The target is a CARDB domain-containing protein from Kitasatospora, and the sequence used here may represent a single domain of it.

Target sequence: MLATLDTGGNALGDVVITGVPRARTGGLHAVVVTITNTGLDTASYAVQVDFTDTSGKTVDSAVVGAERLPAGEQAQPVAFSRAPADQTLLPVVVKAVRF

The binder is a nanobody (VHH) with the starting sequence: QVQLQESGGGLVQPGGSLRLSCAASGRPLSHYIVGWFRQAPGKGREFVASIFDIVGYTDYTDSVKGRFTISRDNAKNTMYLQMNNLKPEDTATYYCARARPIQLSRDPADYDHWGQGTQVTVSS

Folding the sequences together gives this model.
Amino acid sequence: MLATLDTGGNALGDVVITGVPRARTGGLHAVVVTITNTGLDTASYAVQVDFTDTSGKTVDSAVVGAERLPAGEQAQPVAFSRAPADQTLLPVVVKAVRF
Amino acid sequence: QVQLQESGGGLVQPGGSLRLSCAASGRPLSHYIVGWFRQAPGKGREFVASIFDIVGYTDYTDSVKGRFTISRDNAKNTMYLQMNNLKPEDTATYYCARARPIQLSRDPADYDHWGQGTQVTVSS
Repeated sequence: MLATLDTGGNALGDVVITGVPRARTGGLHAVVVTITNTGLDTASYAVQVDFTDTSGKTVDSAVVGAERLPAGEQAQPVAFSRAPADQTLLPVVVKAVRF
Repeated sequence: QVQLQESGGGLVQPGGSLRLSCAASGRPLSHYIVGWFRQAPGKGREFVASIFDIVGYTDYTDSVKGRFTISRDNAKNTMYLQMNNLKPEDTATYYCARARPIQLSRDPADYDHWGQGTQVTVSS
């Protein structure tokens, strides 16, 4: 098993990202990562967001999450990239793990 | 009383190798972003490397890429930093640290638990 310790499930269905206009972030690329625990138990979440260029190449990555999120509750951490503000980047959730 | 404890520092010749260990008590390190920082005299703490196993993420500062490898052993709740091809500029006190939220960061201010440090000296 390479690199991945997936002791929980694929949690992409619990995650939605919403872009933040760069004027509001002072020029940083950013997304709000809305995590909803749709399960029956308290769980933690980790979400990897890649910021890709127009060719699909990953320029930067961020990891955010929620620790011990109660069933039915949401968390909205913000994922940032430090890539230059004038570069067009497309955020993509590449991994979400519930654990 | 101690939550993070480094070991494995020492004196080594240029080109040599050392492996640092960071033993933790309490919650599993795999649930946290954990990392290594270093501090040379008169300087601030500099990010070296970090790991977050849940998503399989590792990050390294440019000056150590290809020479240093961060890893961990879940059964021992211990993080490691394998340092190869050591150079005099790697001389510093090395600290292990655990990030407060689940959030990737190279900024020491985002880490809320720190070890006491272990000295690495690279000298002819």

Residues are numbered sequentially along each chain, without an antibody numbering scheme. The site lies mainly on the target's β-strands, at Y45 to Q48, D60, S61, V63 to A66, F80, K95, V97 and F99, with E67 in a loop. All structures here are predictions, and every binding outcome is computed from their interfaces rather than measured. Each candidate is made from, and compared with, the best design so far, called the baseline. The first baseline is the starting nanobody, which cannot be placed reliably on the target.

The I102N variant is predicted to lose affinity for the target. The mutation replaces a branched hydrophobic side chain in CDR3 with a polar amide. Neither design has a dependable pose, so the loss cannot be traced to a contact, and I102 stays.

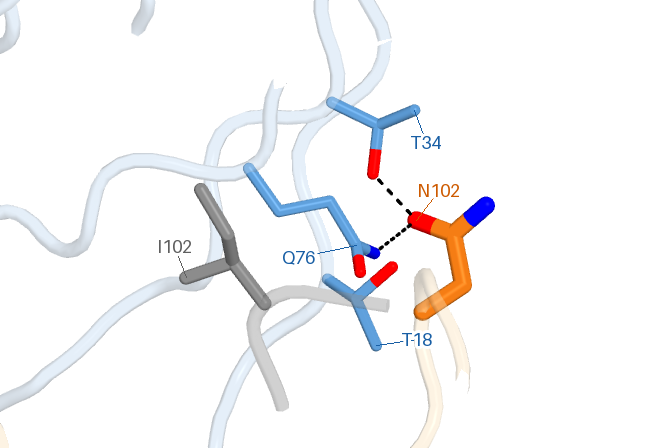
I102N near target T18, T34 and Q76, with the old binder laid onto the new pose, the old side chain gray, the new one orange and target residues blue. Each close-up shows one of several predicted models, with close polar atoms joined by dashes; the discussion ignores those that don't recur across predictions.

Predicted binding after F52M+V55A is weaker. In CDR2, an aromatic ring gives way to a flexible chain and a valine shrinks to alanine. The pose remains uncertain and the two effects cannot be separated, so neither mutation can be blamed alone. Both are discarded.

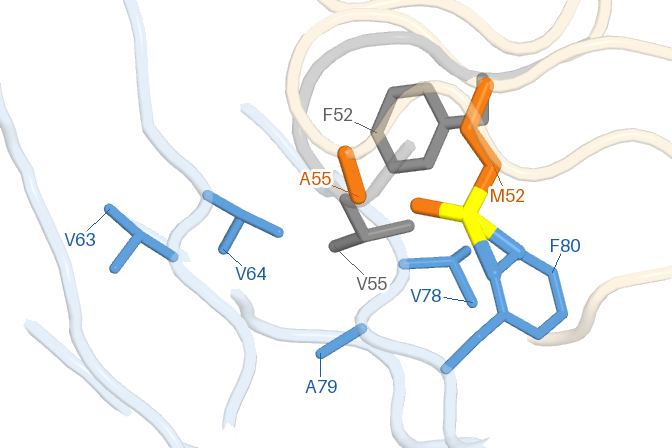
F52M+V55A near target V63, V64 and V78 to F80, with the old binder laid onto the new pose.

The binder is altered by Y57F, and its modelled grip loosens. This CDR2 mutation keeps the ring and removes only its hydroxyl. Without a trustworthy pose the role of that group is unknown, and the baseline is unchanged.

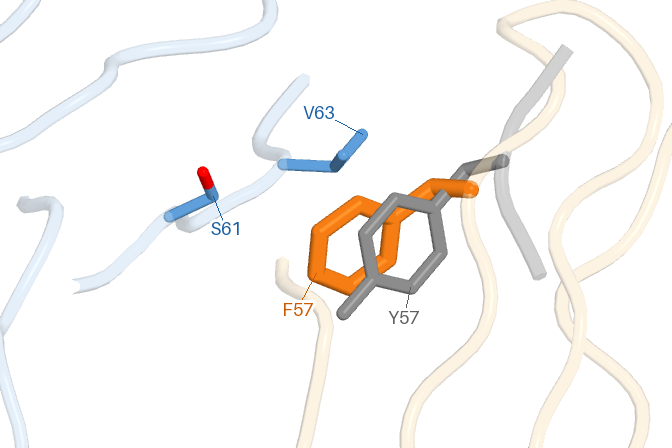
Y57F beside target S61 and V63.

The F52L candidate is expected to lose affinity. Leucine keeps this CDR2 position hydrophobic but lacks the flat aromatic face of phenylalanine. No reliable contacts are available to explain the result, and F52 is retained.

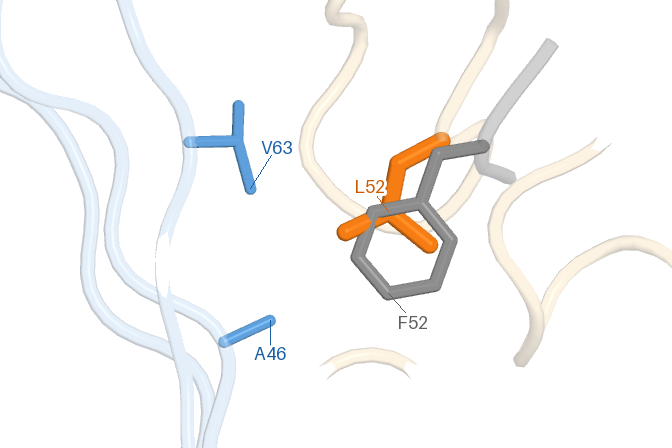
F52L beside target A46 and V63.

Computed binding after H31Y is weaker. Tyrosine puts a larger ring in CDR1, but the nanobody still has no well-defined position on the target. The cause is unresolved, and histidine stays.

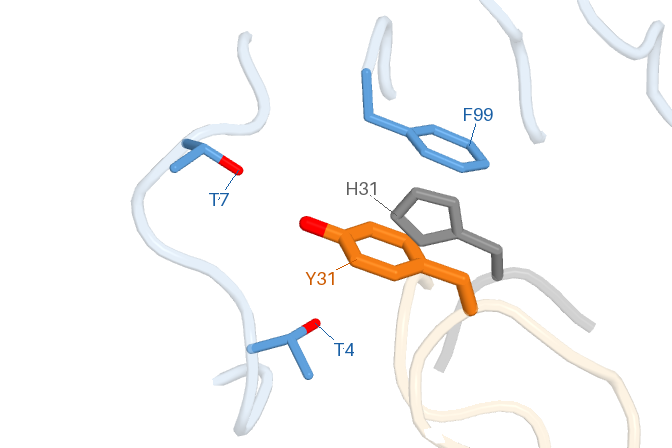
H31Y beside target T4, T7 and F99.

The binder receives Y57K+I102V, which loosens its predicted hold. The pair swaps a CDR2 ring for a positive charge and trims a carbon from a CDR3 side chain. Placement is again too uncertain to suggest a cause, and neither mutation is kept.

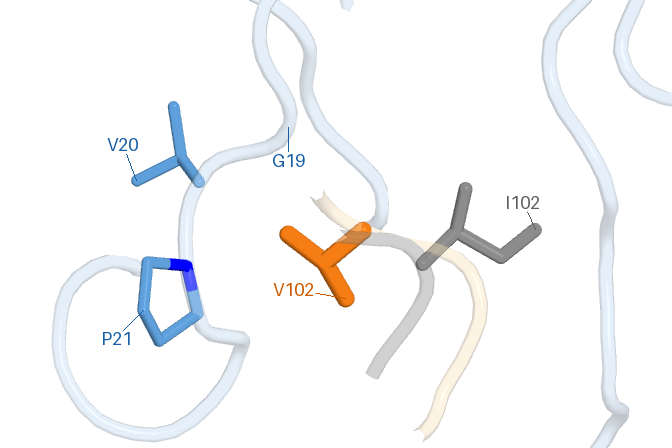
I102V near target G19, V20 and P21, with the old binder laid onto the new pose.

The F52G variant loses predicted affinity. Glycine removes the CDR2 side chain altogether and frees the backbone. Together with F52L, this suggests that the ring is useful, although no settled pose supports the inference. The starting design remains the baseline.

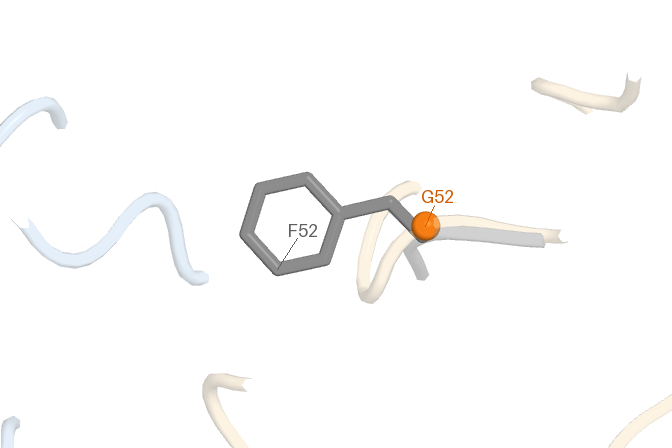
F52G with the old binder laid onto the new pose and no target residue close enough to draw.

Modelled binding after P101V is stronger. The nanobody now adopts a well-defined pose, yet V101 in CDR3 makes no consistent contact with the target. The effect is probably indirect: replacing proline relaxes a backbone constraint and may let neighbouring CDR3 residues align with a target strand. This candidate becomes the baseline.

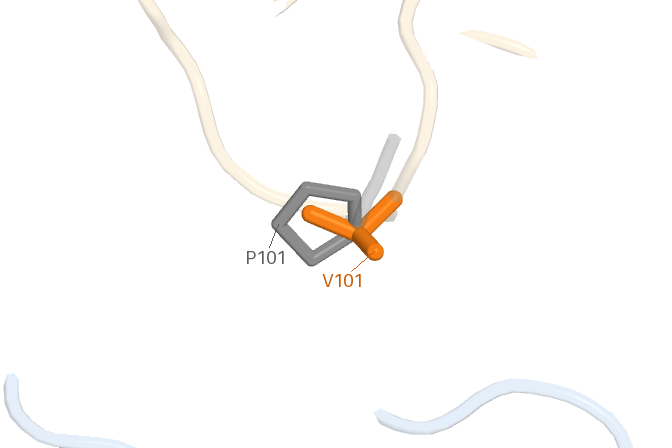
P101V, with no target residue close enough to draw.

The binder is altered by L104R, and its computed grip loosens. In CDR3, L104 rests against target V63, and their backbones are hydrogen bonded. Arginine preserves both interactions and adds a salt bridge to target D60. However, binder V55 loses its backbone hydrogen bond to target K95, and binder Y57 no longer lies against target S61. These CDR2 losses may outweigh the new charge pair, and L104 stays.

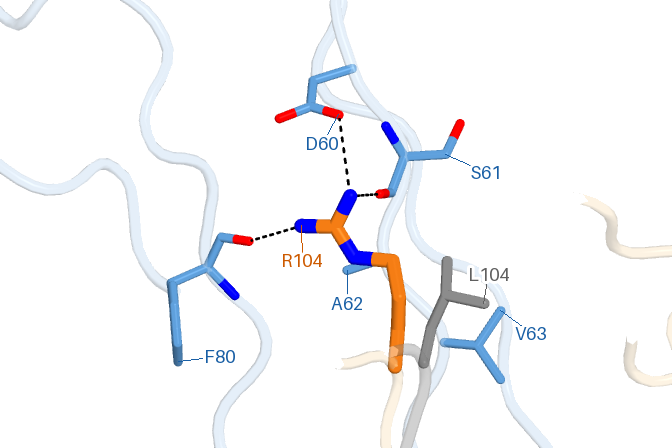
L104R beside target D60 to V63 and F80.

The G56D variant is predicted to gain affinity. Glycine and aspartate at this CDR2 position both only graze target K95, while binder I102 gains contact with target A46. A negative charge near the lysine may help, as may a less flexible loop, but no salt bridge appears. G56D joins P101V in the baseline.

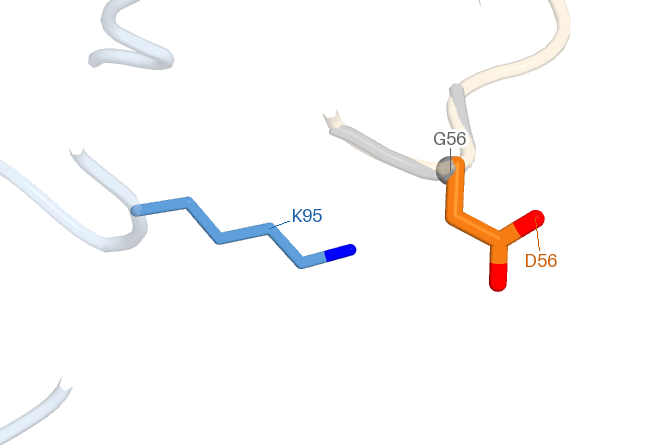
G56D beside target K95.

Predicted binding after I54R+V55T is far weaker. In the baseline's CDR2, I54 lies against target A46, V97 and F99, while V55 meets target A46, V63 and K95 and hydrogen bonds to that lysine through its backbone. The candidate has no dependable pose. A long charged side chain and a hydroxyl probably suit this largely nonpolar patch poorly, though their separate effects are unknown. Both mutations are dropped.

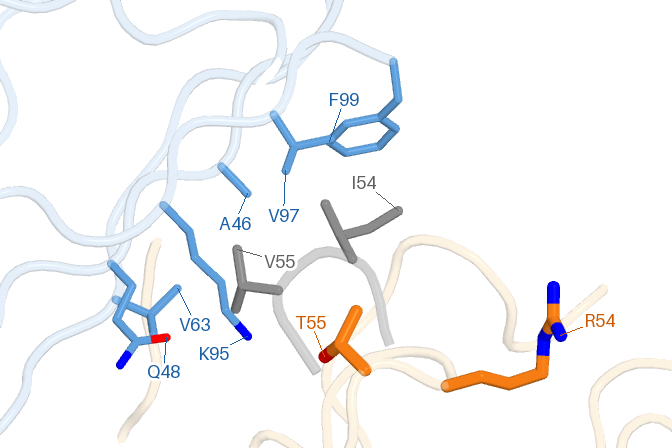
I54R+V55T laid onto the earlier design's pose, near target A46, V63, K95, V97 and F99.

The binder takes on I102T+L104I, and its modelled hold loosens sharply. Binder I102 normally sits against target A46, G65, E67 and F99 and pairs its backbone with G65, while binder L104 pairs with target V63. With both CDR3 mutations, the pose becomes uncertain. Threonine offers less nonpolar surface, and isoleucine branches closer to the backbone than leucine, so either could disturb this strand-like pairing. The baseline stands.

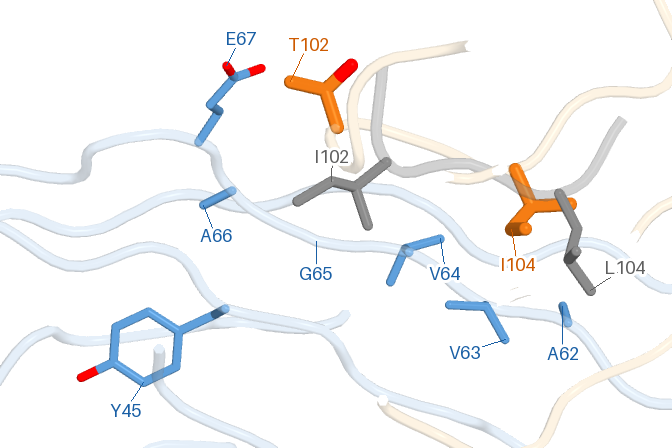
I102T+L104I beside target Y45 and A62 to E67.

The I54V+V55L candidate is expected to gain a great deal of affinity. In CDR2, the smaller V54 still covers target A46, V97 and F99. The longer L55 keeps valine's contacts, including the backbone hydrogen bond to target K95, and also reaches target Q48 and V97. The pair appears to fill the patch more completely while staying hydrophobic. Neither mutation is tested alone, so they share the credit, and both enter the baseline.

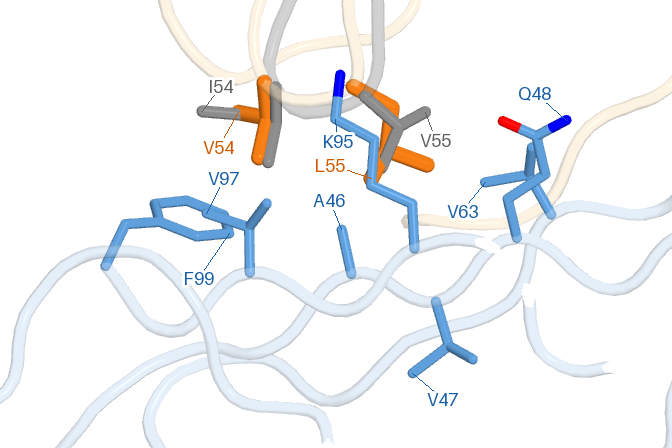
I54V+V55L beside target A46, Q48, V63, K95, V97 and F99.

Computed binding after D112G is about the same. Neither aspartate nor glycine at this CDR3 position has a persistent contact with the target, which may be why removing the charge matters little. The mutation is not carried forward.

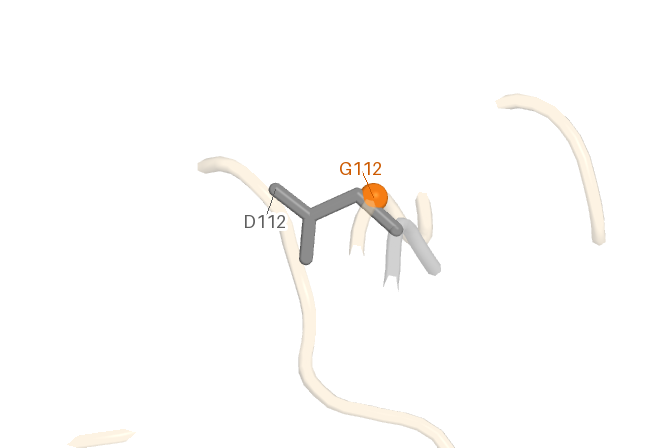
D112G, with no target residue near enough to be shown.

L104R is applied to the updated baseline, and the predicted grip stays about as it was. Arginine retains leucine's packing and backbone pairing with target V63, forms a salt bridge with target D60 and hydrogen bonds to the backbone of target S61. A close approach between the positive charges of binder R106 and target R82 also disappears. The earlier CDR2 losses do not recur, but the contacts do not explain the lack of a gain. The baseline keeps L104.

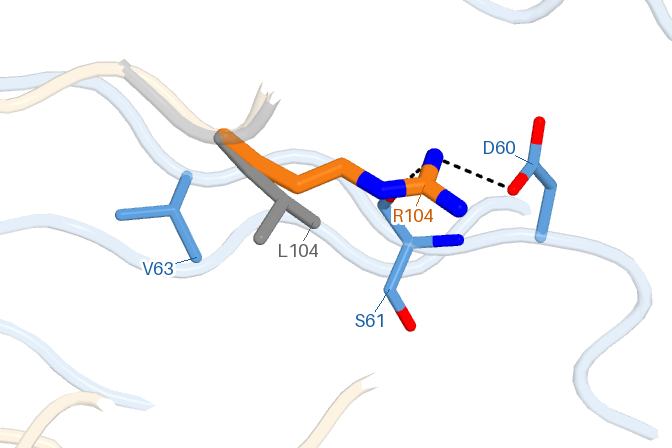
L104R beside target D60, S61 and V63.

The L104Y variant is predicted to lose affinity. Tyrosine keeps the same packing and backbone hydrogen bond with target V63 and adds no new interaction. Its rigid ring may fit less easily, but the contacts show no clear cause. The candidate is set aside.

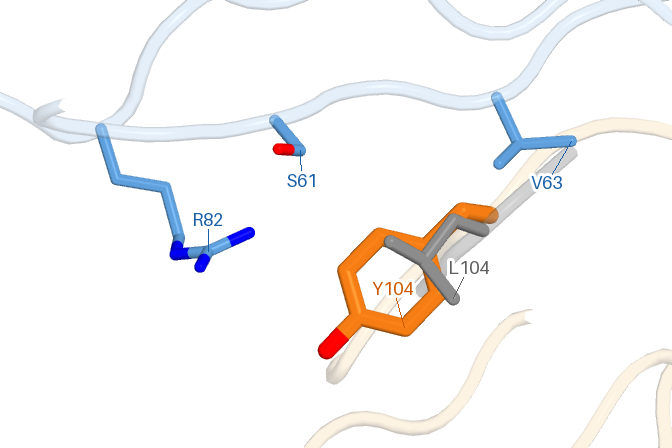
L104Y beside target S61, V63 and R82.

Modelled binding after Y57Q is weaker. The CDR2 tyrosine lies across target Q48, S61 and V63, whereas glutamine only brushes Q48 and V63. Binder V54 also loses contact with target A46. A broad ring seems to cover this surface, and perhaps steady the loop, better than a flexible amide does. Glutamine is not adopted.

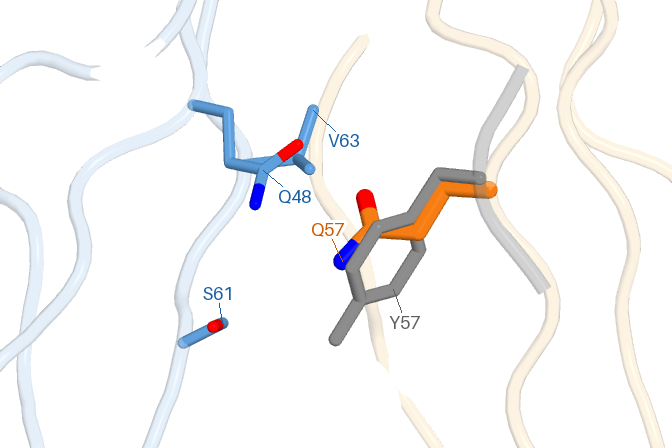
Y57Q beside target Q48, S61 and V63.

The binder is altered by F52Y+L55D, which greatly loosens its computed hold. In the baseline's CDR2, F52 rests on target A46 and V63, and L55 spans target A46, Q48, V63, K95 and V97. The candidate can no longer be placed reliably. Burying a short, charged aspartate in place of leucine is probably costly, but the added hydroxyl at binder position 52 may also contribute. Neither mutation is kept.

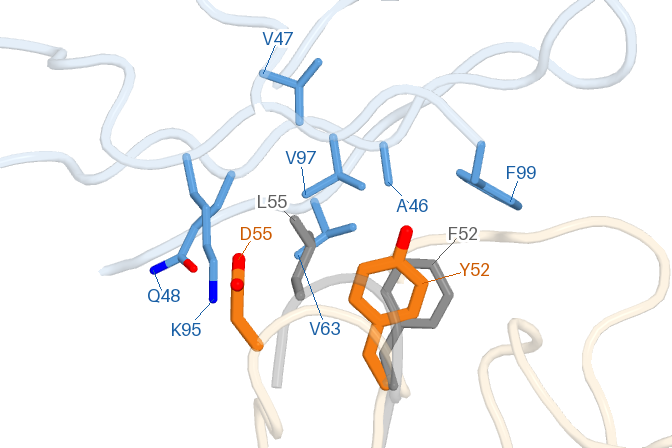
F52Y+L55D laid onto the earlier design's pose, near target A46, Q48, V63, K95 and V97.

The Y57F+L104R variant gains predicted affinity. Binder F57 covers target Q48, S61 and V63 as tyrosine does. Binder R104 again keeps the interactions with target V63 and adds the salt bridge to target D60 and the hydrogen bond to the target S61 backbone, while binder R106 is no longer close to target R82. Since L104R alone is roughly neutral on this baseline, Y57F makes the difference when arginine is present, although its unchanged contacts do not show why. Y57F alone is unfavorable in the starting design, so its value appears to depend on context. Both mutations are carried forward.

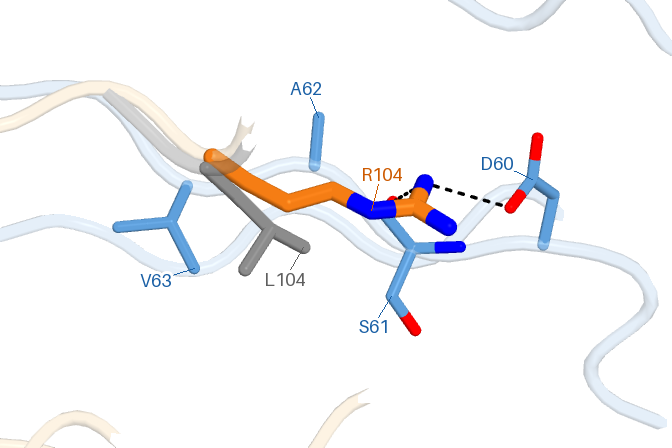
L104R in the Y57F+L104R candidate, beside target D60, S61, A62 and V63.

The best design overall is therefore I54V+V55L+G56D+Y57F+P101V+L104R. It is predicted to bind far more strongly than the starting nanobody, and its modelled interface is well defined.

Final sequence: QVQLQESGGGLVQPGGSLRLSCAASGRPLSHYIVGWFRQAPGKGREFVASIFDVLDFTDYTDSVKGRFTISRDNAKNTMYLQMNNLKPEDTATYYCARARVIQRSRDPADYDHWGQGTQVTVSS

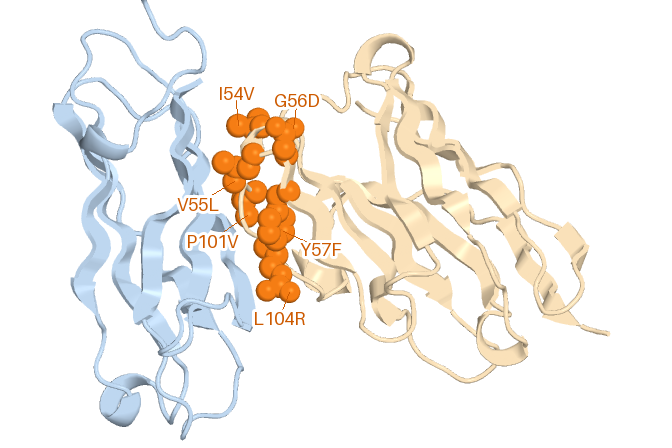
The whole final complex, with the target pale blue, the binder pale orange and the side chains that differ from the start as orange spheres.

The predictions favor a binder that covers the nonpolar surface around target A46, V63, V97 and F99 and pairs its backbone with the strand carrying target V63 and G65. In CDR2, this means phenylalanine at 52, a compact aliphatic residue at 54 beside a longer one at 55, and an aromatic ring at 57. Aspartate is preferred to glycine at binder position 56, near target K95, and H31 in CDR1 adds contact with target F99.

In CDR3, the predictions favor valine over proline at 101, probably for its effect on loop shape, and a hydrophobic isoleucine at 102. Binder positions 102 and 104 supply the backbone pairing. Leucine or arginine can serve at 104, but arginine's salt bridge to target D60 accompanies a predicted gain only alongside F57 in the remodelled CDR2.

The changes to avoid are those that remove the rings at binder positions 52 and 57, or place tyrosine at 31 or 104. Above all, the predictions disfavor polar or charged side chains at binder positions 54, 55 and 102, since each of the paired mutations with the largest computed losses includes such a change.